Q: The target is a YCII-related domain-containing protein from a Porticoccaceae bacterium.

Target sequence: MPYLVLCNDSFDGETLRNQYLQEHLKYIEDVLGKICVAGPTIKFGDQYSGSCFIYKTDELASAKKLLENDPYHMRGVYKSCSFVRFVPAAGNWIGGVTW

Starting nanobody, numbered sequentially along the chain: QVQLVESGGGVVQPGRSLRLSCAASGSLSGIKLVGWYRQAPGKQRELVASIYVDGRPGNYADSVKGRFTISRDNSKNTMYLQMNSLKPEDTAVYYCYALKSDPEDEYTIRQEMYWGQGTQVTVSS

Backbone model:
């Protein structure tokens, strides 16, 4: 059962994203087996305002470790990251419905 | 609250050295990354050097590799930037910074970047 992590960018987030993009992409590739889906989020206009990660783990401590080892977290792209346990119930990415 | 105070800036001739200091005070638990940025007039802030508190190597800008060295004295909560072989293009305001990462609660991590006021470094003949 995955953990969903929603991250909101710091004030300097756009600059830091550009500066550390390649380290972040390399990290994502290295841990891809533990990621159900991940991507940037857009709150206003076309600029990224955060990231969403759905990690393939049912342990909060493991989800925190995966986020905390991400270069984007380590370099301060995110001002906040919130963790919730996610129960996939429906969607074409998971093959339809679970009922 | 984290307070950062830089010192050691000044006017020097090309080829000389300066050592910047950054003293940290306040609530220092949770600081994960410390370092230096600089900003020349009309330019964006750029990373100079960083180091992780747990001892992992950080980063140096290519323009300062081999000339600048970042170090820490944990007993004094002080970080240093040794700047050797200074060039006119090193002229900038130098800011120390600290990234603090703390749990807000069991399910939320919050991060904040703290900055010093800056110290001027001028390299001119």
């Amino acid at each position: 059962m995955p953990y969903l992590v929603l991250c909101n960018d710091s004030f300097d987030g756009e600059t830091l994203r550009n500066q550390y993009l390649q380290e972040h992409l390399k990290y994502i590739e290295d841990v891809l087996g533990k990621i159900c889906v991940a991507g940037p989020t857009i709150k206003f206009g076309d600029q990224y305002s955060g990231s969403c990660f759905i990690y393939k783990t049912d342990e909060l401590a493991s989800a925190k470790k995966l986020l905390e080892n991400d270069p984007y977290h380590m370099r301060g792209v995110y001002k906040s990251c919130s963790f919730v346990r996610f129960v996939p119930a429906a969607g074409n990415w998971i093959g339809g419905v679970t009922w | 609250q984290v307070q950062l105070v830089e010192s050691g800036g000044g006017v020097v001739q090309p080829g000389r050295s300066l050592r910047l200091s950054c003293a940290a005070s306040g609530s220092l638990s949770g600081i994960k990354l410390v370092g230096w940025y600089r900003q020349a007039p009309g330019k964006q802030r750029e990373l100079v050097a960083s180091i992780y508190v747990d001892g992992r190597p950080g980063n140096y800008a290519d323009s300062v590799k081999g000339r600048f060295t970042i170090s820490r004295d944990n007993s004094k909560n002080t970080m240093y930037l040794q700047m050797n072989s200074l060039k006119p293009e090193d002229t900038a305001v130098y800011y120390c910074y600290a990234l603090k990462s703390d749990p807000e609660d069991e399910y939320t991590i919050r991060q904040e970047m703290y900055w010093g006021q800056g110290t001027q470094v001028t390299v001119s003949s």

A: Every structure and outcome here is a prediction from a model of the interface, and none is measured.

Q: The first variant is Y107E + Q111L, in the binder's CDR3. What do these mutations do?

A: Y107 rests against target L60 and pairs backbones with F83. Q111 lies against target H73 and K79, hydrogen-bonds to the backbone of H73 and Y78, and pairs backbones with K79. Replacing both is expected to hurt greatly, leaving no reliable binding pose. Leucine cannot make glutamine's side-chain hydrogen bonds, and glutamate puts a charge beside a hydrophobic residue, so either could be responsible.

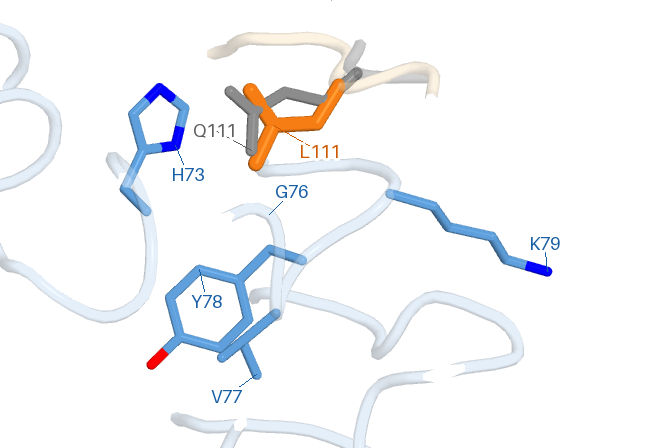
Q111L overlaid on the baseline pose near target H73, Y78 and K79, with the old side chain gray, the new one orange and target residues blue. Dashes in these pictures mark polar contacts in a single prediction; the text follows the consensus of the predictions, so the two can differ.

Q: What about L99D + T108F? In CDR3, L99 sits against target G76, while T108 grazes target C81 and S82.

A: This pair is expected to hurt badly, and the model cannot place the binder with confidence. Burying aspartate against a glycine may be costly, or phenylalanine may be too bulky beside the target's strand.

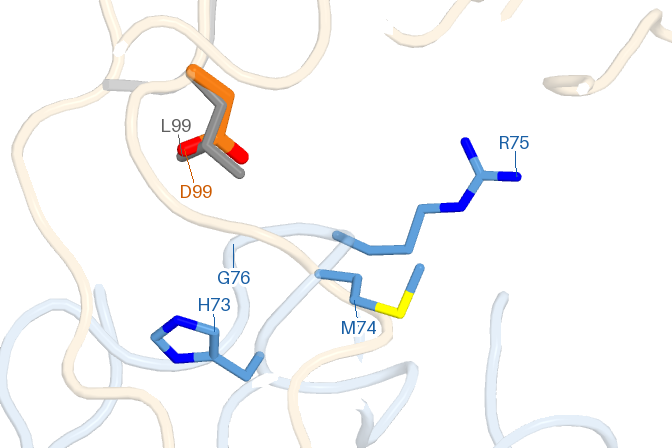
L99D overlaid on the baseline pose, with target H73, M74, R75 and G76.

Q: Also in CDR3, E106 hydrogen-bonds through its backbone to target K64, and R110 brushes target K79 and S80. How does E106M + R110W fare?

A: It is expected to hurt severely, with no dependable complex emerging. Both mutations replace charged residues with hydrophobic ones, which might disturb the loop, but the original contacts offer little explanation.

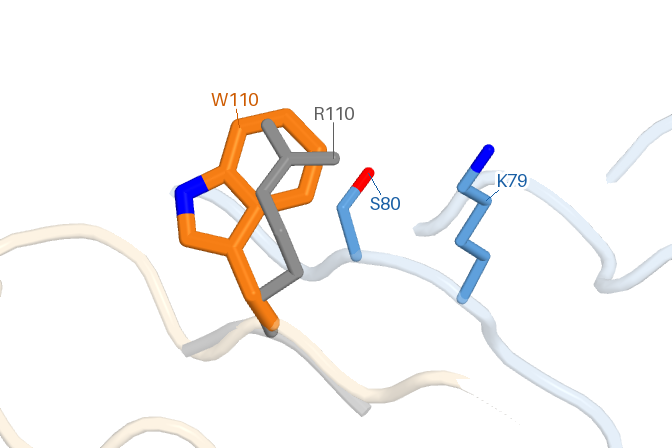
R110W beside target K79 and S80.

Q: L33Y + Y52R + N59Y + R110D spans all three CDRs. What do those positions touch?

A: L33 in CDR1 leans on target R75. In CDR2, Y52 lies against target M74 and hydrogen-bonds to R75, while N59 skims target Y20 and R75. R110 has its light contact with target K79 and S80. The combination is expected to hurt greatly, and the pose becomes uncertain. An arginine at 52 could repel target R75, though the other mutations may also contribute.

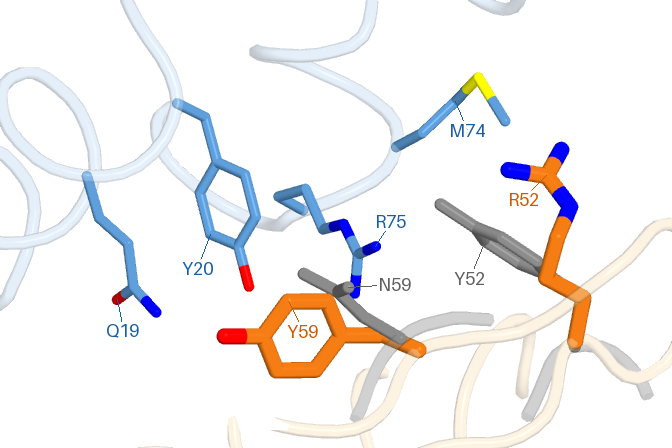
N59Y and Y52R overlaid on the baseline pose, near target Q19, Y20, M74 and R75.

Q: And R56H + E106H? R56 in CDR2 only just reaches target M74, and E106 has its backbone bond to target K64.

A: Together they are expected to hurt. H56 makes no lasting contact, while H106 keeps the backbone bond and adds packing against target L60. These small shifts do not clearly explain the decline.

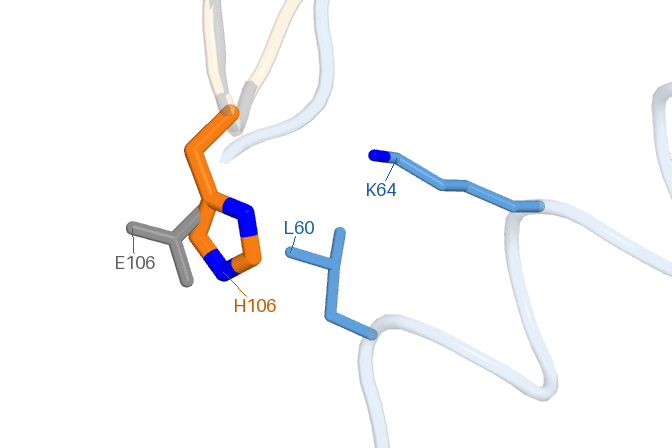
E106H with target L60 and K64.

Q: P57A + M113I changes a CDR2 and a CDR3 residue, neither in steady contact with the target. Does it matter?

A: It is expected to make little difference, so the starting design remains the baseline. A57 stays out of contact, I113 lightly touches target D12, L16, R75 and G76, and binder Y37 gains a hydrogen bond to target Q19. Those additions apparently count for little or are offset.

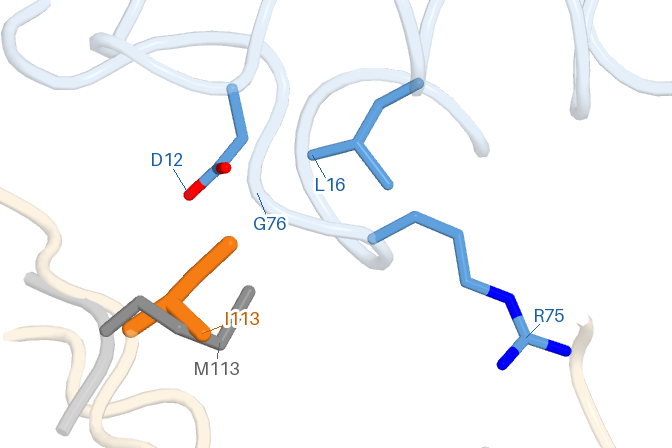
M113I among target D12, L16, R75 and G76.

Q: What happens with R56W + E106L, at the positions that graze target M74 and bond to target K64?

A: These mutations are expected to hurt a great deal, and no convincing pose is found. A backbone bond needs no particular side chain, so the cause may lie in how two new hydrophobic residues affect the loops.

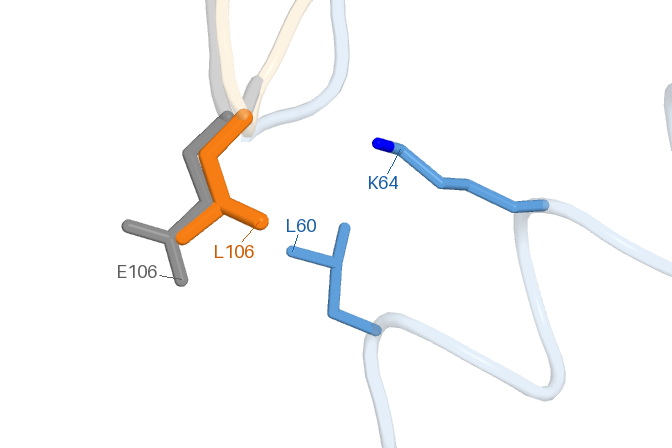
E106L near target L60 and K64.

Q: Next is Y52D + I109H. Y52 contacts target M74 and R75, while I109 in CDR3 nestles against target E68 and F83 and pairs backbones with C81.

A: The variant is expected to hurt sharply. D52 forms a salt bridge with target R75, and H109 keeps the old contacts while adding packing on target K64 and a hydrogen bond to E68. Binder K32 now meets target M74, but binder S50 loses its hydrogen bond to target R75. The new polar interactions probably fail to repay the loss of hydrophobic side chains, since polar groups must shed water to enter an interface.

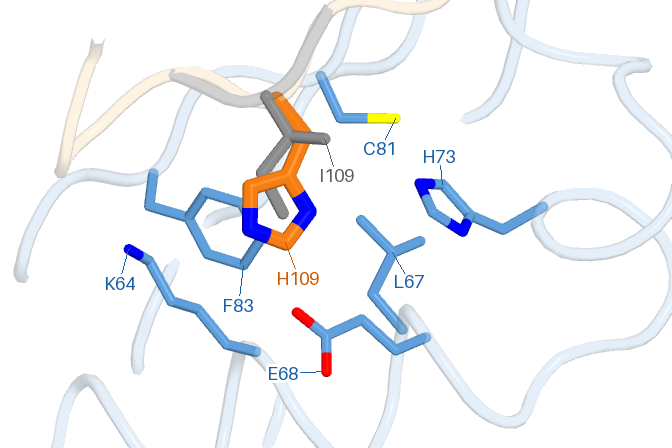
I109H among target K64, E68, C81 and F83.

Q: How about Y52F + G58R, both in CDR2? Y52 lies on target M74 and hydrogen-bonds to R75, which binder G58 touches faintly.

A: This is expected to help, and both mutations enter the baseline. F52 gives up the hydrogen bond and packs against both target M74 and R75, while R58 has no stable contact. Binder Y37 gains a hydrogen bond to target Q19, and binder R56 settles against target M74. A plain aromatic ring may suit methionine and the hydrocarbon stretch of arginine, although neither mutation is tested alone.

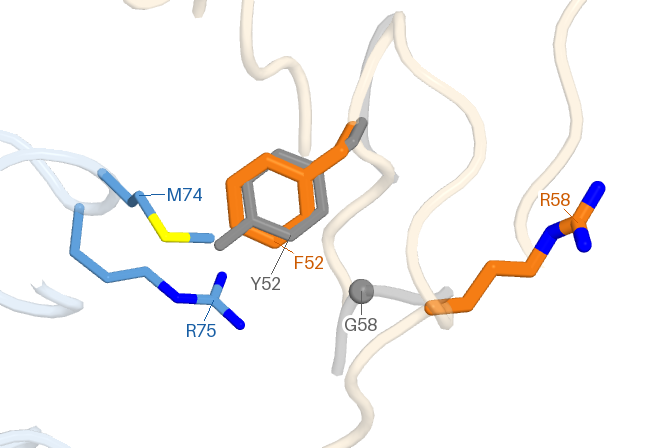
Y52F and G58R beside target M74 and R75.

Q: In this baseline, R56 also hydrogen-bonds to target N69 as it rests on M74, and K32 in CDR1 has no steady partner. What does K32Y + R56N do?

A: It is expected to hurt heavily, and the binder's placement becomes unreliable. Asparagine may be too short to keep arginine's contacts, but an effect of the new tyrosine cannot be excluded.

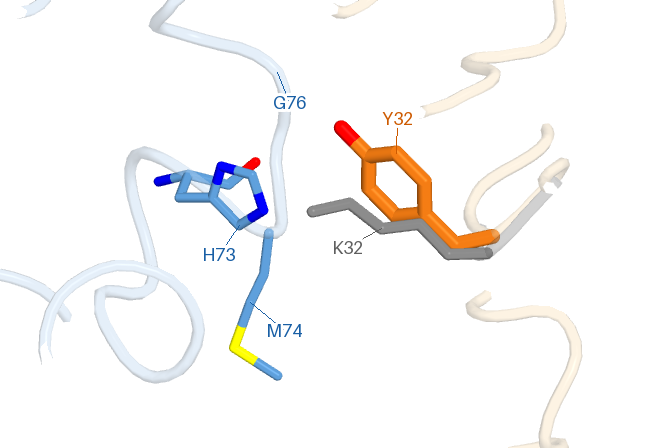
K32Y near target H73, M74 and G76.

Q: And N59D + Y97W? N59 now lies against target R75, and Y97 in CDR3 makes no consistent contact.

A: The pair is expected to help and is carried into the baseline. D59 hydrogen-bonds to target Y20, while W97 remains out of contact. Binder Y37 loses its bond to target Q19, and binder L99 loses packing against target R75. A carboxylate is a good acceptor for a tyrosine hydroxyl, which may explain the gain, though W97 could act indirectly.

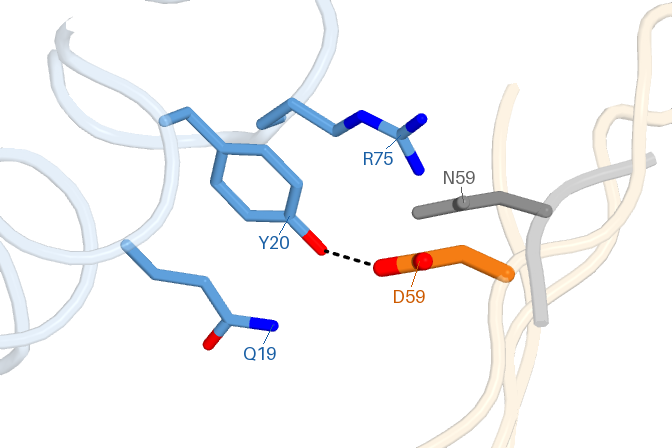
N59D with target Q19, Y20 and R75.

Q: What about L33Y + T108L + I109V + R110P?

A: L33 rests on target R75. I109 packs against target E68 and F83 and pairs with the C81 backbone, while its neighbors T108 and R110 skim that same strand. Changing all four is expected to hurt greatly, and no trustworthy pose results. Proline could distort the paired backbone, valine offers less packing surface, and tyrosine might crowd target R75.

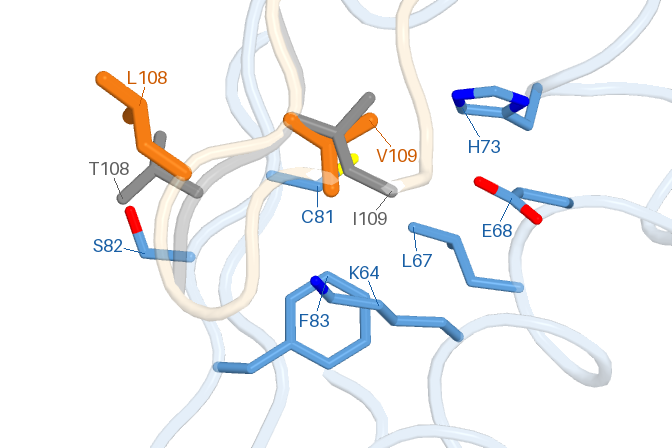
I109V and T108L overlaid on the baseline pose, near target E68, C81, S82 and F83.

Q: R56Y + R58G + Y107F + M113K includes a return to glycine at 58. How does it compare?

A: Beforehand, R56 lies on target M74, Y107 meets target L60 and the F83 backbone, and R58 and M113 lack steady contacts. The set is expected to help, so it becomes the baseline.

Y56 keeps the packing on target M74 and hydrogen-bonds to E23. G58 grazes target R75, and F107 preserves the tyrosine's contacts. K113 forms a salt bridge with target D12, hydrogen-bonds to S10 and the G76 backbone, and packs against G76. Binder P57 gains a backbone hydrogen bond to target R75, and binder D59 a hydrogen bond to target Q19. Meanwhile, binder R45 loses its salt bridge to target D12, and binder S50 its bond to target R75.

Lysine's long, positively charged side chain seems well matched to the target's acidic loop, but the credit cannot be assigned to one mutation.

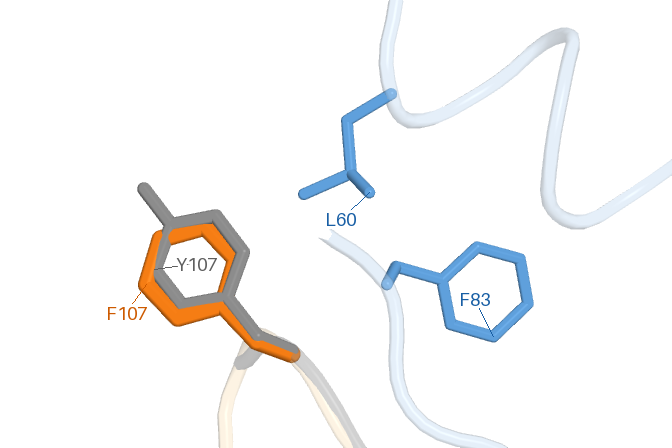
Y107F beside target L60 and F83.

Q: Now consider F52Y + Y56W + L99F + E106Q. On the target, F52 touches M74 and R75, Y56 touches E23 and M74, L99 meets G76, and the E106 backbone bonds to K64.

A: Conservative as they look, these mutations are expected to hurt severely, leaving the pose unresolved. Three of them add bulk around target residues 74 to 76, so crowding is a plausible cause.

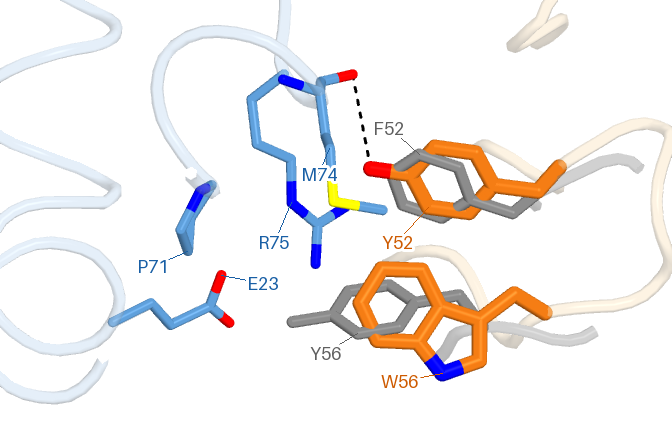
F52Y and Y56W with target E23, P71, M74 and R75.

Q: What does Y56R + K113I do, given that Y56 engages target E23 and M74, and K113 engages target S10, D12 and G76?

A: It is expected to hurt. R56 merely brushes target M74, I113 holds no steady contact, and binder P57 loses its backbone bond to target R75. This suggests that the polar contacts of Y56, K113 or both are useful.

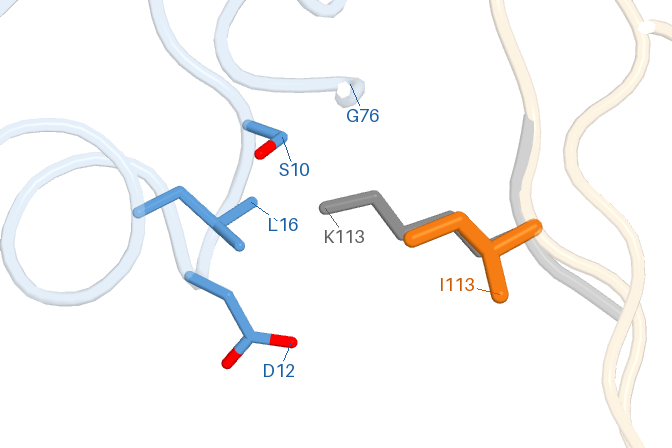
K113I among target S10, D12, L16 and G76.

Q: How does F52Y + D59Y + L99R + F107L fare?

A: F52 covers target M74 and R75, D59 bonds to target Q19 and Y20, L99 sits on target G76, and F107 meets target L60 and F83. The variant is expected to hurt badly. Y52 and R99 both hydrogen-bond to the target M74 backbone, and L107 keeps the old contacts. However, Y59 loses its partners, and binder K113 lets go of target S10 and G76. Those losses may outweigh the gains, with R99, now against target R75 and G76, possibly displacing the lysine.

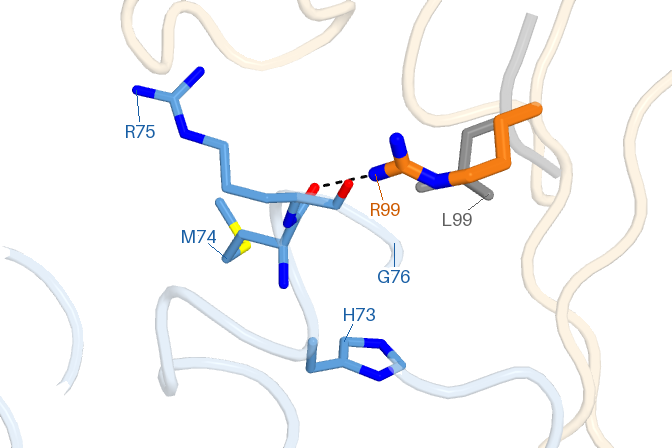
L99R beside target H73, M74, R75 and G76.

Q: And Y56N + L99Q + T108L + K113A? Y56 contacts target E23 and M74, L99 meets target G76, T108 skims target C81 and S82, and K113 holds target S10, D12 and G76.

A: This combination is expected to hurt greatly. N56 and A113 have no lasting contacts, and binder P57 loses its bond to target R75. Q99 bonds to the target M74 backbone, L108 packs against target S82, and binder I109 and Q111 add contacts with target K64 and H73, respectively. These probably cannot make up for shortening the side chains at 56 and 113.

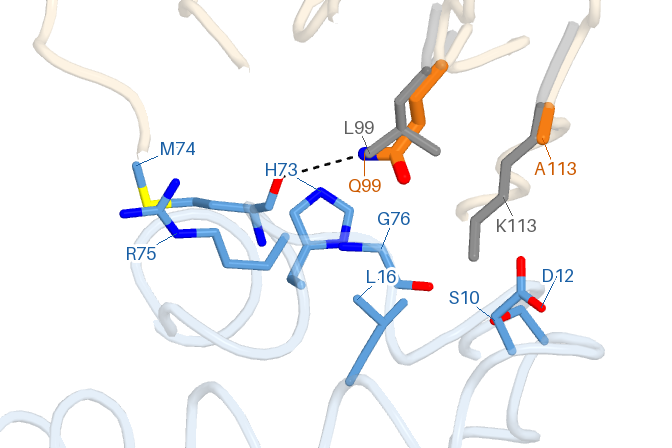
L99Q and K113A near target S10, D12, M74 and G76.

Q: Which design comes out best overall?

A: It is the baseline carrying Y52F + R56Y + N59D + Y97W + Y107F + M113K. Its interface is modeled with confidence, and it is predicted to bind far better than the start.

Its sequence: QVQLVESGGGVVQPGRSLRLSCAASGSLSGIKLVGWYRQAPGKQRELVASIFVDGYPGDYADSVKGRFTISRDNSKNTMYLQMNSLKPEDTAVYYCWALKSDPEDEFTIRQEKYWGQGTQVTVSS

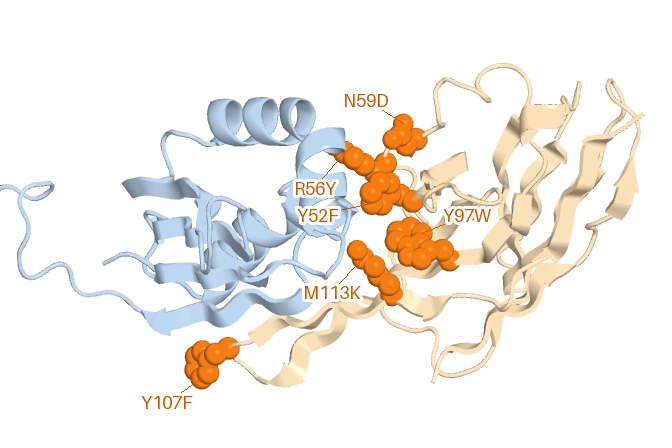
The whole final complex, with the target pale blue, the binder pale orange and side chains that differ from the start as orange spheres.

Q: What does this target want from a binder?

A: The predictions favor a CDR3 whose residues 107, 109 and 111 pair backbones with target F83, C81 and K79. The preferred side chains there are an aromatic ring at 107 against target L60, isoleucine at 109 against target E68 and F83, and glutamine at 111 for hydrogen bonds to the target backbone. Around target M74, R75 and G76, they favor hydrophobic packing from binder L33, F52 and L99. Polar contacts complete the interface: tyrosine at 56 for target E23, aspartate at 59 for target Q19 and Y20, and lysine at 113 for target S10, D12 and G76.

They disfavor variants that put charge at 52 or 99, add bulk at 33 or 99, shorten 56 or 113, or replace E106 or R110. Because the mutations come in groups, each of these preferences is an inference. Extra hydrogen bonds or salt bridges do not ensure a better prediction when existing packing or polar contacts are given up for them.